Mutating an antibody Fv against a VOC family protein

The target is a VOC family protein from Pseudomonadota, possibly a single domain of it.

Target sequence: MSREQQRRNLPVWFEIPVSDMPRAIRFYEILFQSSLIRQNAGPMDLAVFPRRDEGGTTGCLARGEMLKPGSDGTVVYLNADPLLDQALERVRAAGGEVLVPRTELPDDIGCFALFRDCEGNRIGLHALA

Starting Fv: VH: DVQLQESGPSLVKPSQTLSLTCSVTGDSIRNNPWSWIRKFPGNRLEYMGYVFNEEEISYNPSLKSRISITRDTSKNQYYLDLNSVTTEDTATYYCANLSRGYWGQGTLVTVSA VL: DIVLTQSPATLSVTPGNSVSLSCRASQSILLYLHWYQQKSHESPRLLIKYANMLMSGIPSRFRGRGRGTRFRLSINSVETEDFGMYFCQQVQDDNYTFGGGTKLEIK

A model of the two together, with the target as the first chain:
């Protein structure tokens, strides 16, 4: 991926803090049915989500001194297409907790939910259906 | 294509150290953890451990007192050292990238006087 | 340790028929189970991750089911290349354990 192909959305990266990286990778690999790639980034340990689109935003699970899992602060909403309820079932099956079930949004915006991951983070999901 | 190849001795005497090398082509060993697994006579598989980097190495608790897994990123190789072997350590040894499902061909190591 | 028990130990089948292989865990492992195939003189091949996630390049006649303590691998219309050993592996914790295997052989 070249720098000229990457879109410049307002968010360009996100990090989900984790303390037990192997456990967190297994949880998110079940949730998104895809493999994460582990990397070192200086003092940080990362597991990177594969891009869905060329030039789209992605992010990682991150373990580092300044990163503590928790339910406070900013909530990232991750793409759960094609079907939100299928992603929520995978959250439950992987040992997570659904906090807000599938909720419809107006005007063809889709639907969202909130869950608690295996590390205690509060994470959003969004899907068109 | 990613390929893994085990190399090392096929015969080791009891009480000595078993040392194996895994040579990796088609991917960098800097990415993802890299594992050792062995298969005993009778088809029992045992996970031995992995290395991700020098600060993250995980071992099977039953082997922890005598196993060492290390890497050399400049050679794109990683290594198994198993100390104080007995005849019960006779097995086929595999290197693997478990997350991606890539395995070497395996090498039989016999521990015998 | 989490113990995985596979049954039957040997399964004889005529090509074209369907089979189901069992793996039971000594405690709940949720969906944290992988399935491998190992043919004679070959290394293990990862078929299914996380109980039901079919790996790229694996024929759709392979299907995984189960969660908790009871898991099954199904092969619809067995083909001659499917004969060999099948192993389950738990991946709930970092002390990964394998089942004892099921040998699938031609009738």
């Amino acid at each position: 991926m070249s720098r000229e192909q990457q879109r410049r959305n307002l968010p360009v990266w996100f990090e989900i803090p984790v303390s037990d990286m192997p456990r967190a990778i297994r949880f998110y690999e079940i949730l998104f049915q895809s493999s994460l790639i582990r990397q070192n980034a200086g003092p940080m340990d990362l597991a990177v989500f594969p891009r869905r689109d060329e030039g789209g935003t992605t992010g990682c699970l991150a373990r580092g001194e300044m990163l503590k899992p928790g339910s406070d602060g900013t909530v990232v909403y991750l793409n759960a297409d094609p079907l939100l309820d299928q992603a929520l079932e995978r959250v439950r099956a992987a040992g997570g907790e659904v906090l807000v079930p599938r909720t419809e949004l107006p005007d063809d915006i889709g639907c969202f939910a909130l869950f608690r991951d295996c590390e205690g983070n509060r994470i959003g999901l969004h899907a068109l259906a | 294509d990613v390929q893994l190849q085990e190399s090392g001795p096929s015969l080791v005497k009891p009480s000595q150290t078993l040392s194996l090398t895994c040579s990796v082509t088609g991917d960098s060993i800097r990415n993802n953890p890299w594992s050792w697994i062995r298969k005993f006579p009778g088809n029992r598989l045992e996970y031995m451990g992995y290395v991700f980097n020098e600060e993250e190495i995980s071992y099977n608790p039953s082997l922890k007192s005598r196993i060492s897994i290390t890497r050399d990123t400049s050679k794109n190789q990683y290594y198994l050292d198993l100390n104080s072997v007995t005849t019960e350590d006779t097995a086929t040894y595999y290197c693997a990238n478990l997350s991606r499902g890539y395995w070497g061909q395996g090498t039989l190591v016999t521990v015998s006087a | 340790d989490i113990v995985l028990t596979q049954s039957p130990a040997t399964l004889s089948v005529t090509p074209g028929n369907s089979v189901s292989l069992s793996c039971r865990a000594s405690q709940s492992i949720l969906l944290y189970l992988h399935w491998y195939q190992q043919k004679s003189h070959e290394s293990p091949r990862l078929l299914i991750k996380y109980a039901n996630m079919l790996m790229s390049g694996i024929p759709s006649r392979f299907r995984g089911r189960g969660r908790g303590t009871r898991f099954r691998l199904s092969i619809n219309s067995v083909e001659t290349e499917d004969f060999g050993m099948y192993f389950c592996q738990q991946v709930q914790d970092d002390n990964y354990t394998f089942g004892g295997g099921t040998k699938l052989e031609i009738k």

All structures and binding outcomes here come from computer prediction, not measurement. Residues are numbered sequentially along each chain, without an antibody numbering scheme.

The starting light chain lies against two target helices. Light Tyr32 and Tyr50 pack on target Arg26 and Ile30, while light Lys49, Arg67 and Asp94 form salt bridges with target Glu29, Glu89 and Arg26, respectively. The heavy chain meets a strand around target Arg38 and Asn40. Each candidate is made from, and compared with, the best design so far, called the incumbent.

1. Problem: How do heavy P33Y in CDR-H1 and light Q92E in CDR-L3 fare together? Solution: The pair outperforms the start in silico and becomes the incumbent. Heavy Pro33 only packed on target Arg38; tyrosine also hydrogen-bonds to it and reaches target Pro22. Light position 92 loses its backbone hydrogen bond to target Arg26, and heavy Glu56 its salt bridge to Arg38, while heavy Asn31 gains contacts with target Arg38 and Asn40. Tyrosine's reach may help, but neither mutation is tested alone.

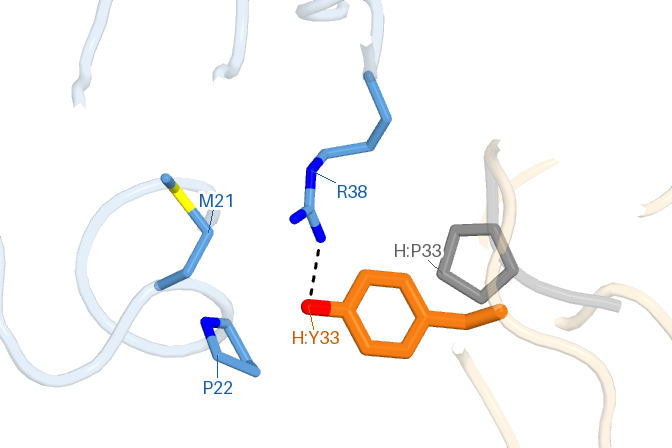
Heavy P33Y beside target Met21, Pro22 and Arg38, with the old side chain gray, the new one orange and target residues blue. Only one of the repeated predictions is pictured each time, with dashes for its possible hydrogen bonds; some don't hold up in repeat predictions, and the text doesn't count them.

2. Problem: What does light L30Y do in CDR-L1? Solution: The prediction is about level, so the incumbent stays. Leucine only grazed target Ala93, Ala94 and Gly95. Tyrosine packs against them, and light Leu31 gains a backbone hydrogen bond with Ala93, yet the added contact brings no evident benefit.

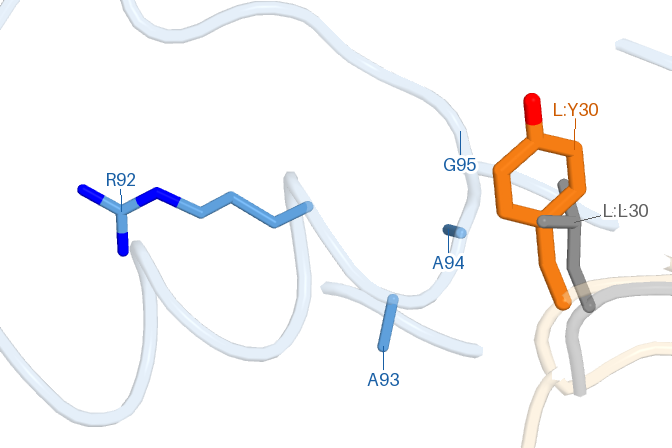
Light L30Y with target Arg92, Ala93, Ala94 and Gly95.

3. Problem: What follows from light Y96Q in CDR-L3? Solution: It underperforms in silico and is dropped. In the incumbent, tyrosine hydrogen-bonds to target Arg26, whereas glutamine makes no lasting target contact. Glutamine can form hydrogen bonds too, but probably lacks the ring's reach and rigidity.

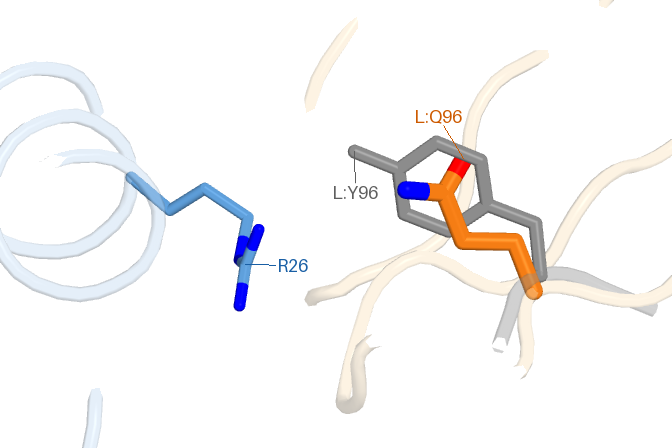
Light Y96Q with target Arg26.

4. Problem: How does light D94M, also in CDR-L3, compare? Solution: It comes out behind in the prediction. Methionine packs on target Pro22 and removes a like-charge pairing with target Asp20, but gives up the salt bridge to target Arg26. That bridge appears to be worth more than both gains.

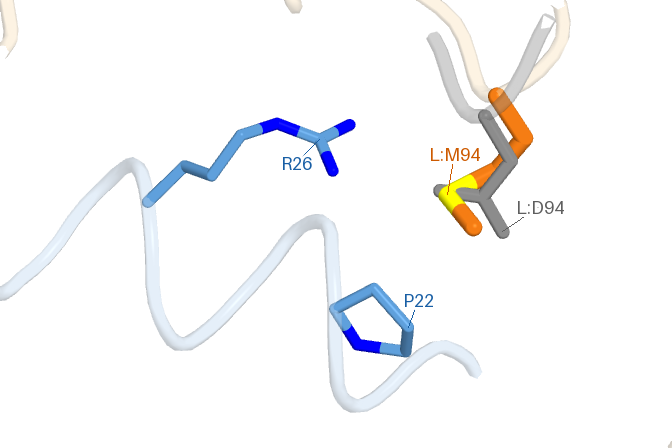
Light D94M with target Pro22 and Arg26.

5. Problem: What happens with light Y96R? Solution: This candidate underperforms the incumbent in silico. Tyrosine's hydrogen bond to target Arg26 gives way to a positive charge beside that arginine, and the salt bridge from light Asp94 disappears too. Repulsion plausibly adds to the loss of the bond.

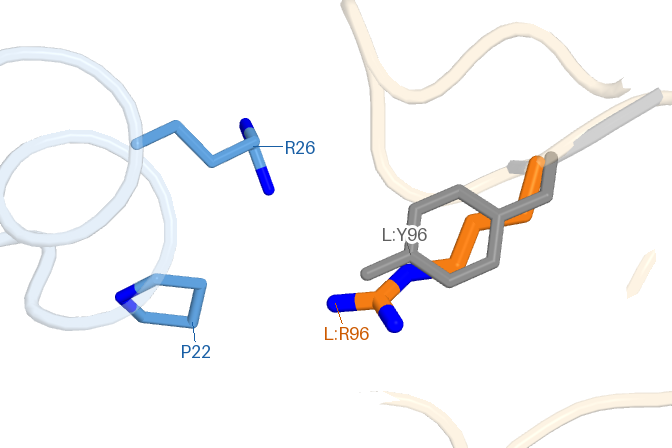
Light Y96R with target Pro22 and Arg26.

6. Problem: What is the joint effect of light Y32L in CDR-L1 and light Y50Q in CDR-L2? Solution: They come out far behind in the prediction, which cannot place the Fv reliably. Both tyrosines packed on target Arg26 and Ile30, with Tyr32 hydrogen-bonding to the backbone of target Ala94 and Tyr50 to target Glu29. Losing both rings probably undermines the helix contact, though their shares cannot be separated.

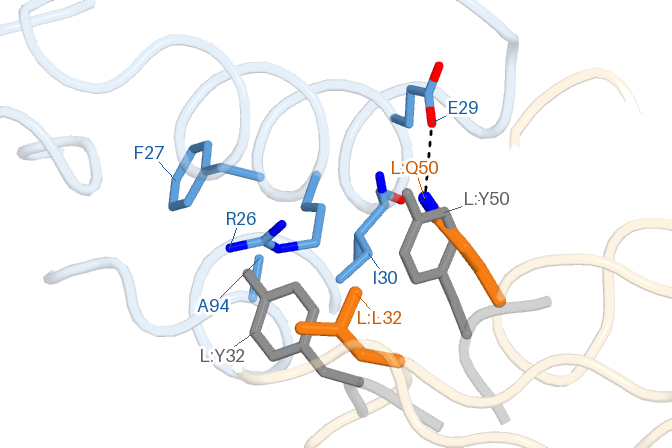
Light Y32L and Y50Q with target Arg26, Phe27, Glu29, Ile30 and Ala94.

7. Problem: Does heavy R100E, a charge reversal in CDR-H3, matter? Solution: It roughly ties in silico and is not kept. Arginine hydrogen-bonded to the backbone of target Leu36, while glutamate finds no stable partner. That bond seems dispensable.

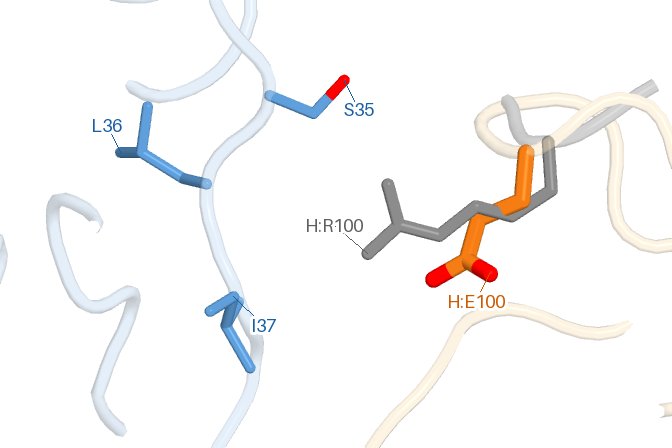
Heavy R100E with target Ser35, Leu36 and Ile37.

8. Problem: How does heavy N31Y in CDR-H1 fare? Solution: The predicted outcome hardly moves, and the incumbent stands. Asparagine packed on target Arg38 and Gln39 and hydrogen-bonded to target Asn40. Tyrosine lies against the same residues without the bond, apparently an even trade.

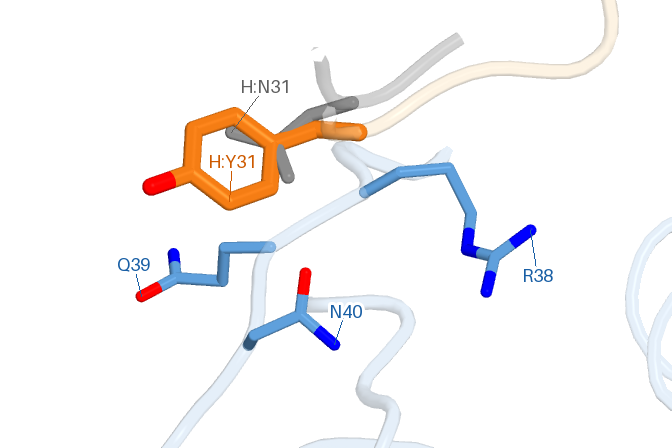
Heavy N31Y with target Arg38, Gln39 and Asn40.

9. Problem: What does light Y50R do? Solution: It underperforms by a wide margin in silico, and no dependable binding pose emerges. Arginine might in principle pair with target Glu29, as tyrosine's hydroxyl did. However, it removes the ring that covered target Arg26 and Ile30 and brings like charge toward Arg26, either of which could be costly.

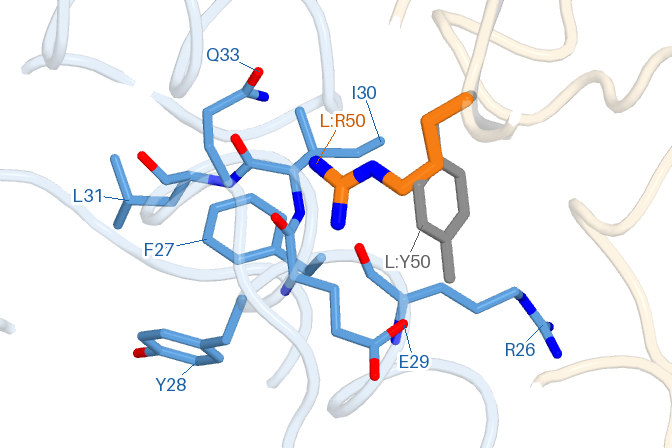
Light Y50R, laid onto the earlier design's pose, with target Arg26, Glu29, Ile30 and their neighbours.

10. Problem: How does light Y32W compare? Solution: It comes out far behind in the prediction, with the Fv's placement uncertain. Tyrosine fitted against target Arg26, Ile30 and Ala94. Tryptophan is bulkier and lacks the hydroxyl for Ala94's backbone, suggesting that an aromatic ring alone is not enough.

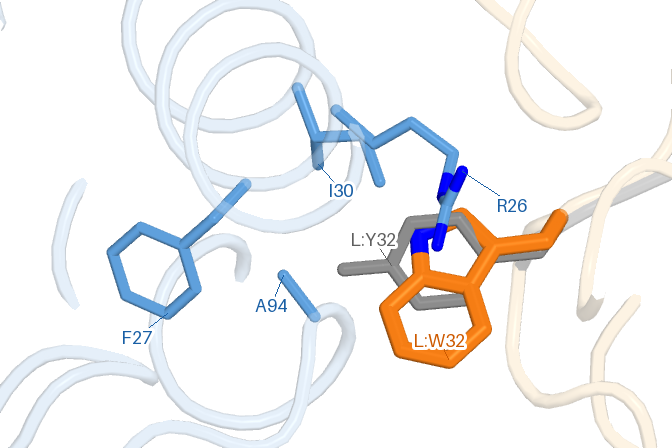
Light Y32W with target Arg26, Phe27, Ile30 and Ala94.

11. Problem: What follows from light D94L? Solution: The candidate heavily underperforms in silico. Like methionine, leucine packs on target Pro22 and forfeits the salt bridge to target Arg26, again pointing to a need for negative charge. The contacts do not explain why leucine's setback is larger.

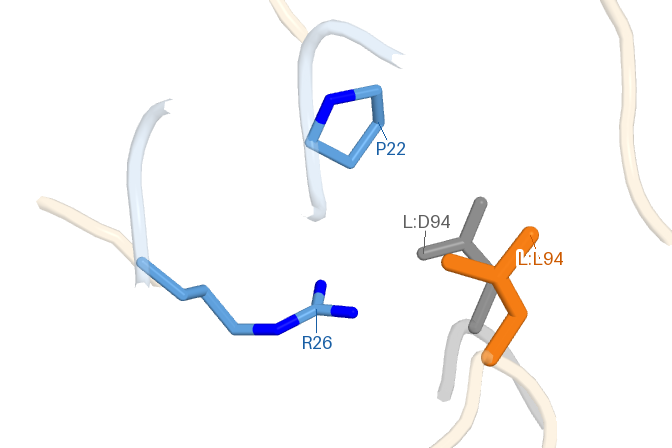
Light D94L with target Pro22 and Arg26.

12. Problem: How do heavy E56I in CDR-H2 and light Y50T fare together? Solution: The prediction puts them far behind and settles on no trustworthy pose. Heavy Glu56 had a salt bridge to target Arg63, although it also sat near the like-charged target Asp45. Threonine is probably too short to replace light Tyr50 against the helix. Every Tyr50 replacement so far loses the pose, so the cost of E56I itself is unknown.

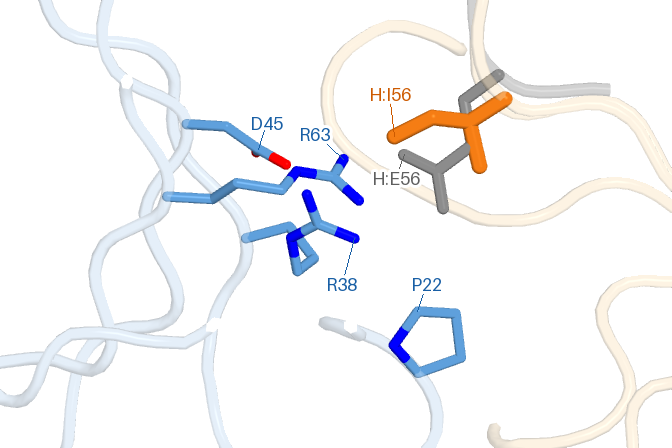
Heavy E56I, laid onto the earlier design's pose, with target Pro22, Arg38, Asp45 and Arg63.

13. Problem: What does light L31A do in CDR-L1? Solution: It comes out ahead in the prediction and becomes the incumbent. Leucine packed on target Ile30 and Ala93. Alanine gives up Ile30, keeps Ala93 and adds a backbone-to-backbone hydrogen bond with it, while light Arg67 now packs on Ala93 too. A smaller side chain may let the loop settle closer. The new bond may not be the whole reason, since candidate 2 gained it without benefit.

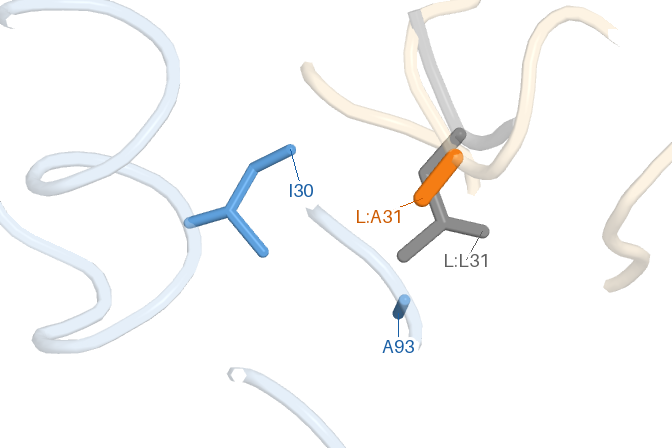
Light L31A with target Ile30 and Ala93.

14. Problem: What is the result of combining light Y32F and light Y96G? Solution: The pair underperforms in silico and is set aside. Phenylalanine preserves tyrosine's packing but cannot hydrogen-bond to the backbone of target Ala94. Glycine loses Tyr96's bond to target Arg26, and the light Asp94 salt bridge goes too. Other Tyr96 replacements also trail, so the hydroxyl's value at position 32 remains unresolved.

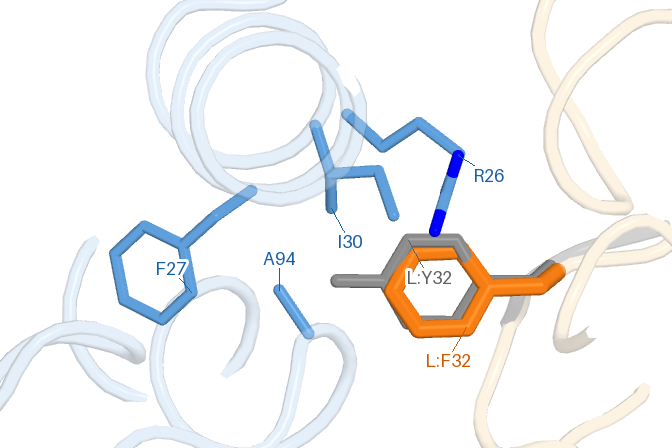
Light Y32F with target Arg26, Phe27, Ile30 and Ala94.

15. Problem: How does heavy N31R compare? Solution: It outperforms the incumbent in silico and takes its place. Asparagine packed on target Arg38, whereas arginine lies against target Ile37. Heavy Asn32 regains its starting hydrogen bonds to Arg38's backbone, and heavy Tyr33 shifts from target Pro22 to Ile25. The gain plausibly comes from a better-seated loop, as the arginine forms no salt bridge.

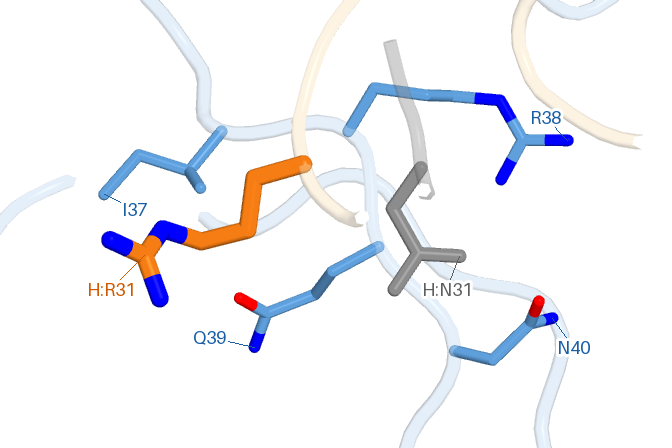
Heavy N31R with target Ile37, Arg38, Gln39 and Asn40.

16. Problem: What happens when heavy R31Y is paired with heavy F52L in CDR-H2? Solution: This candidate comes out behind in the prediction. Tyrosine leaves target Ile37 for the stretch from Arg38 to Asn40, gaining a backbone hydrogen bond to Arg38, but heavy Asn32 loses its own bonds there. Phenylalanine covered that stretch, while leucine merely brushes target Arg38, Asp45 and Arg63. Either mutation could be responsible.

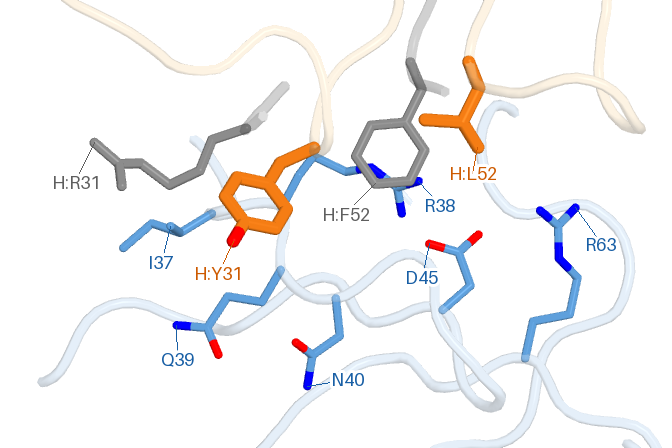
Heavy R31Y and F52L with target Ile37, Arg38, Gln39, Asn40, Asp45 and Arg63.

The best design overall is candidate 15, carrying heavy N31R and P33Y with light L31A and Q92E. It far outperforms the start in silico, and its interface is predicted with confidence.

Final Fv: VH: DVQLQESGPSLVKPSQTLSLTCSVTGDSIRRNYWSWIRKFPGNRLEYMGYVFNEEEISYNPSLKSRISITRDTSKNQYYLDLNSVTTEDTATYYCANLSRGYWGQGTLVTVSA VL: DIVLTQSPATLSVTPGNSVSLSCRASQSILAYLHWYQQKSHESPRLLIKYANMLMSGIPSRFRGRGRGTRFRLSINSVETEDFGMYFCQQVEDDNYTFGGGTKLEIK

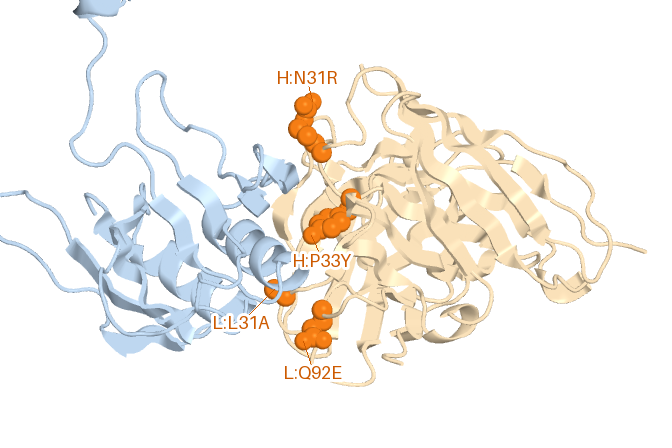
The final complex, with the target pale blue, the binder pale orange and side chains that differ from the start as orange spheres.

What does this target want from a binder? On the helices, the predictions favor tyrosines at light 32 and 50, packing on target Arg26 and Ile30 and hydrogen-bonding to target Ala94 and Glu29. They also favor surrounding Arg26 with an acidic side chain at light 94 and a tyrosine at light 96, and keeping light 31 small beside target Ala93.

Along the strand, they favor arginine at heavy 31, with heavy Asn32 bonded to the backbone of target Arg38. Aromatic rings at heavy 33 and 52 fit the results, although neither is tested alone. Extra bulk at light 30 and charge reversal at heavy 100 make little predicted difference. The changes to avoid are replacing light Tyr50 or Tyr96, enlarging light Tyr32 to tryptophan, putting positive charge beside target Arg26, and trading its salt bridge for hydrophobic contact.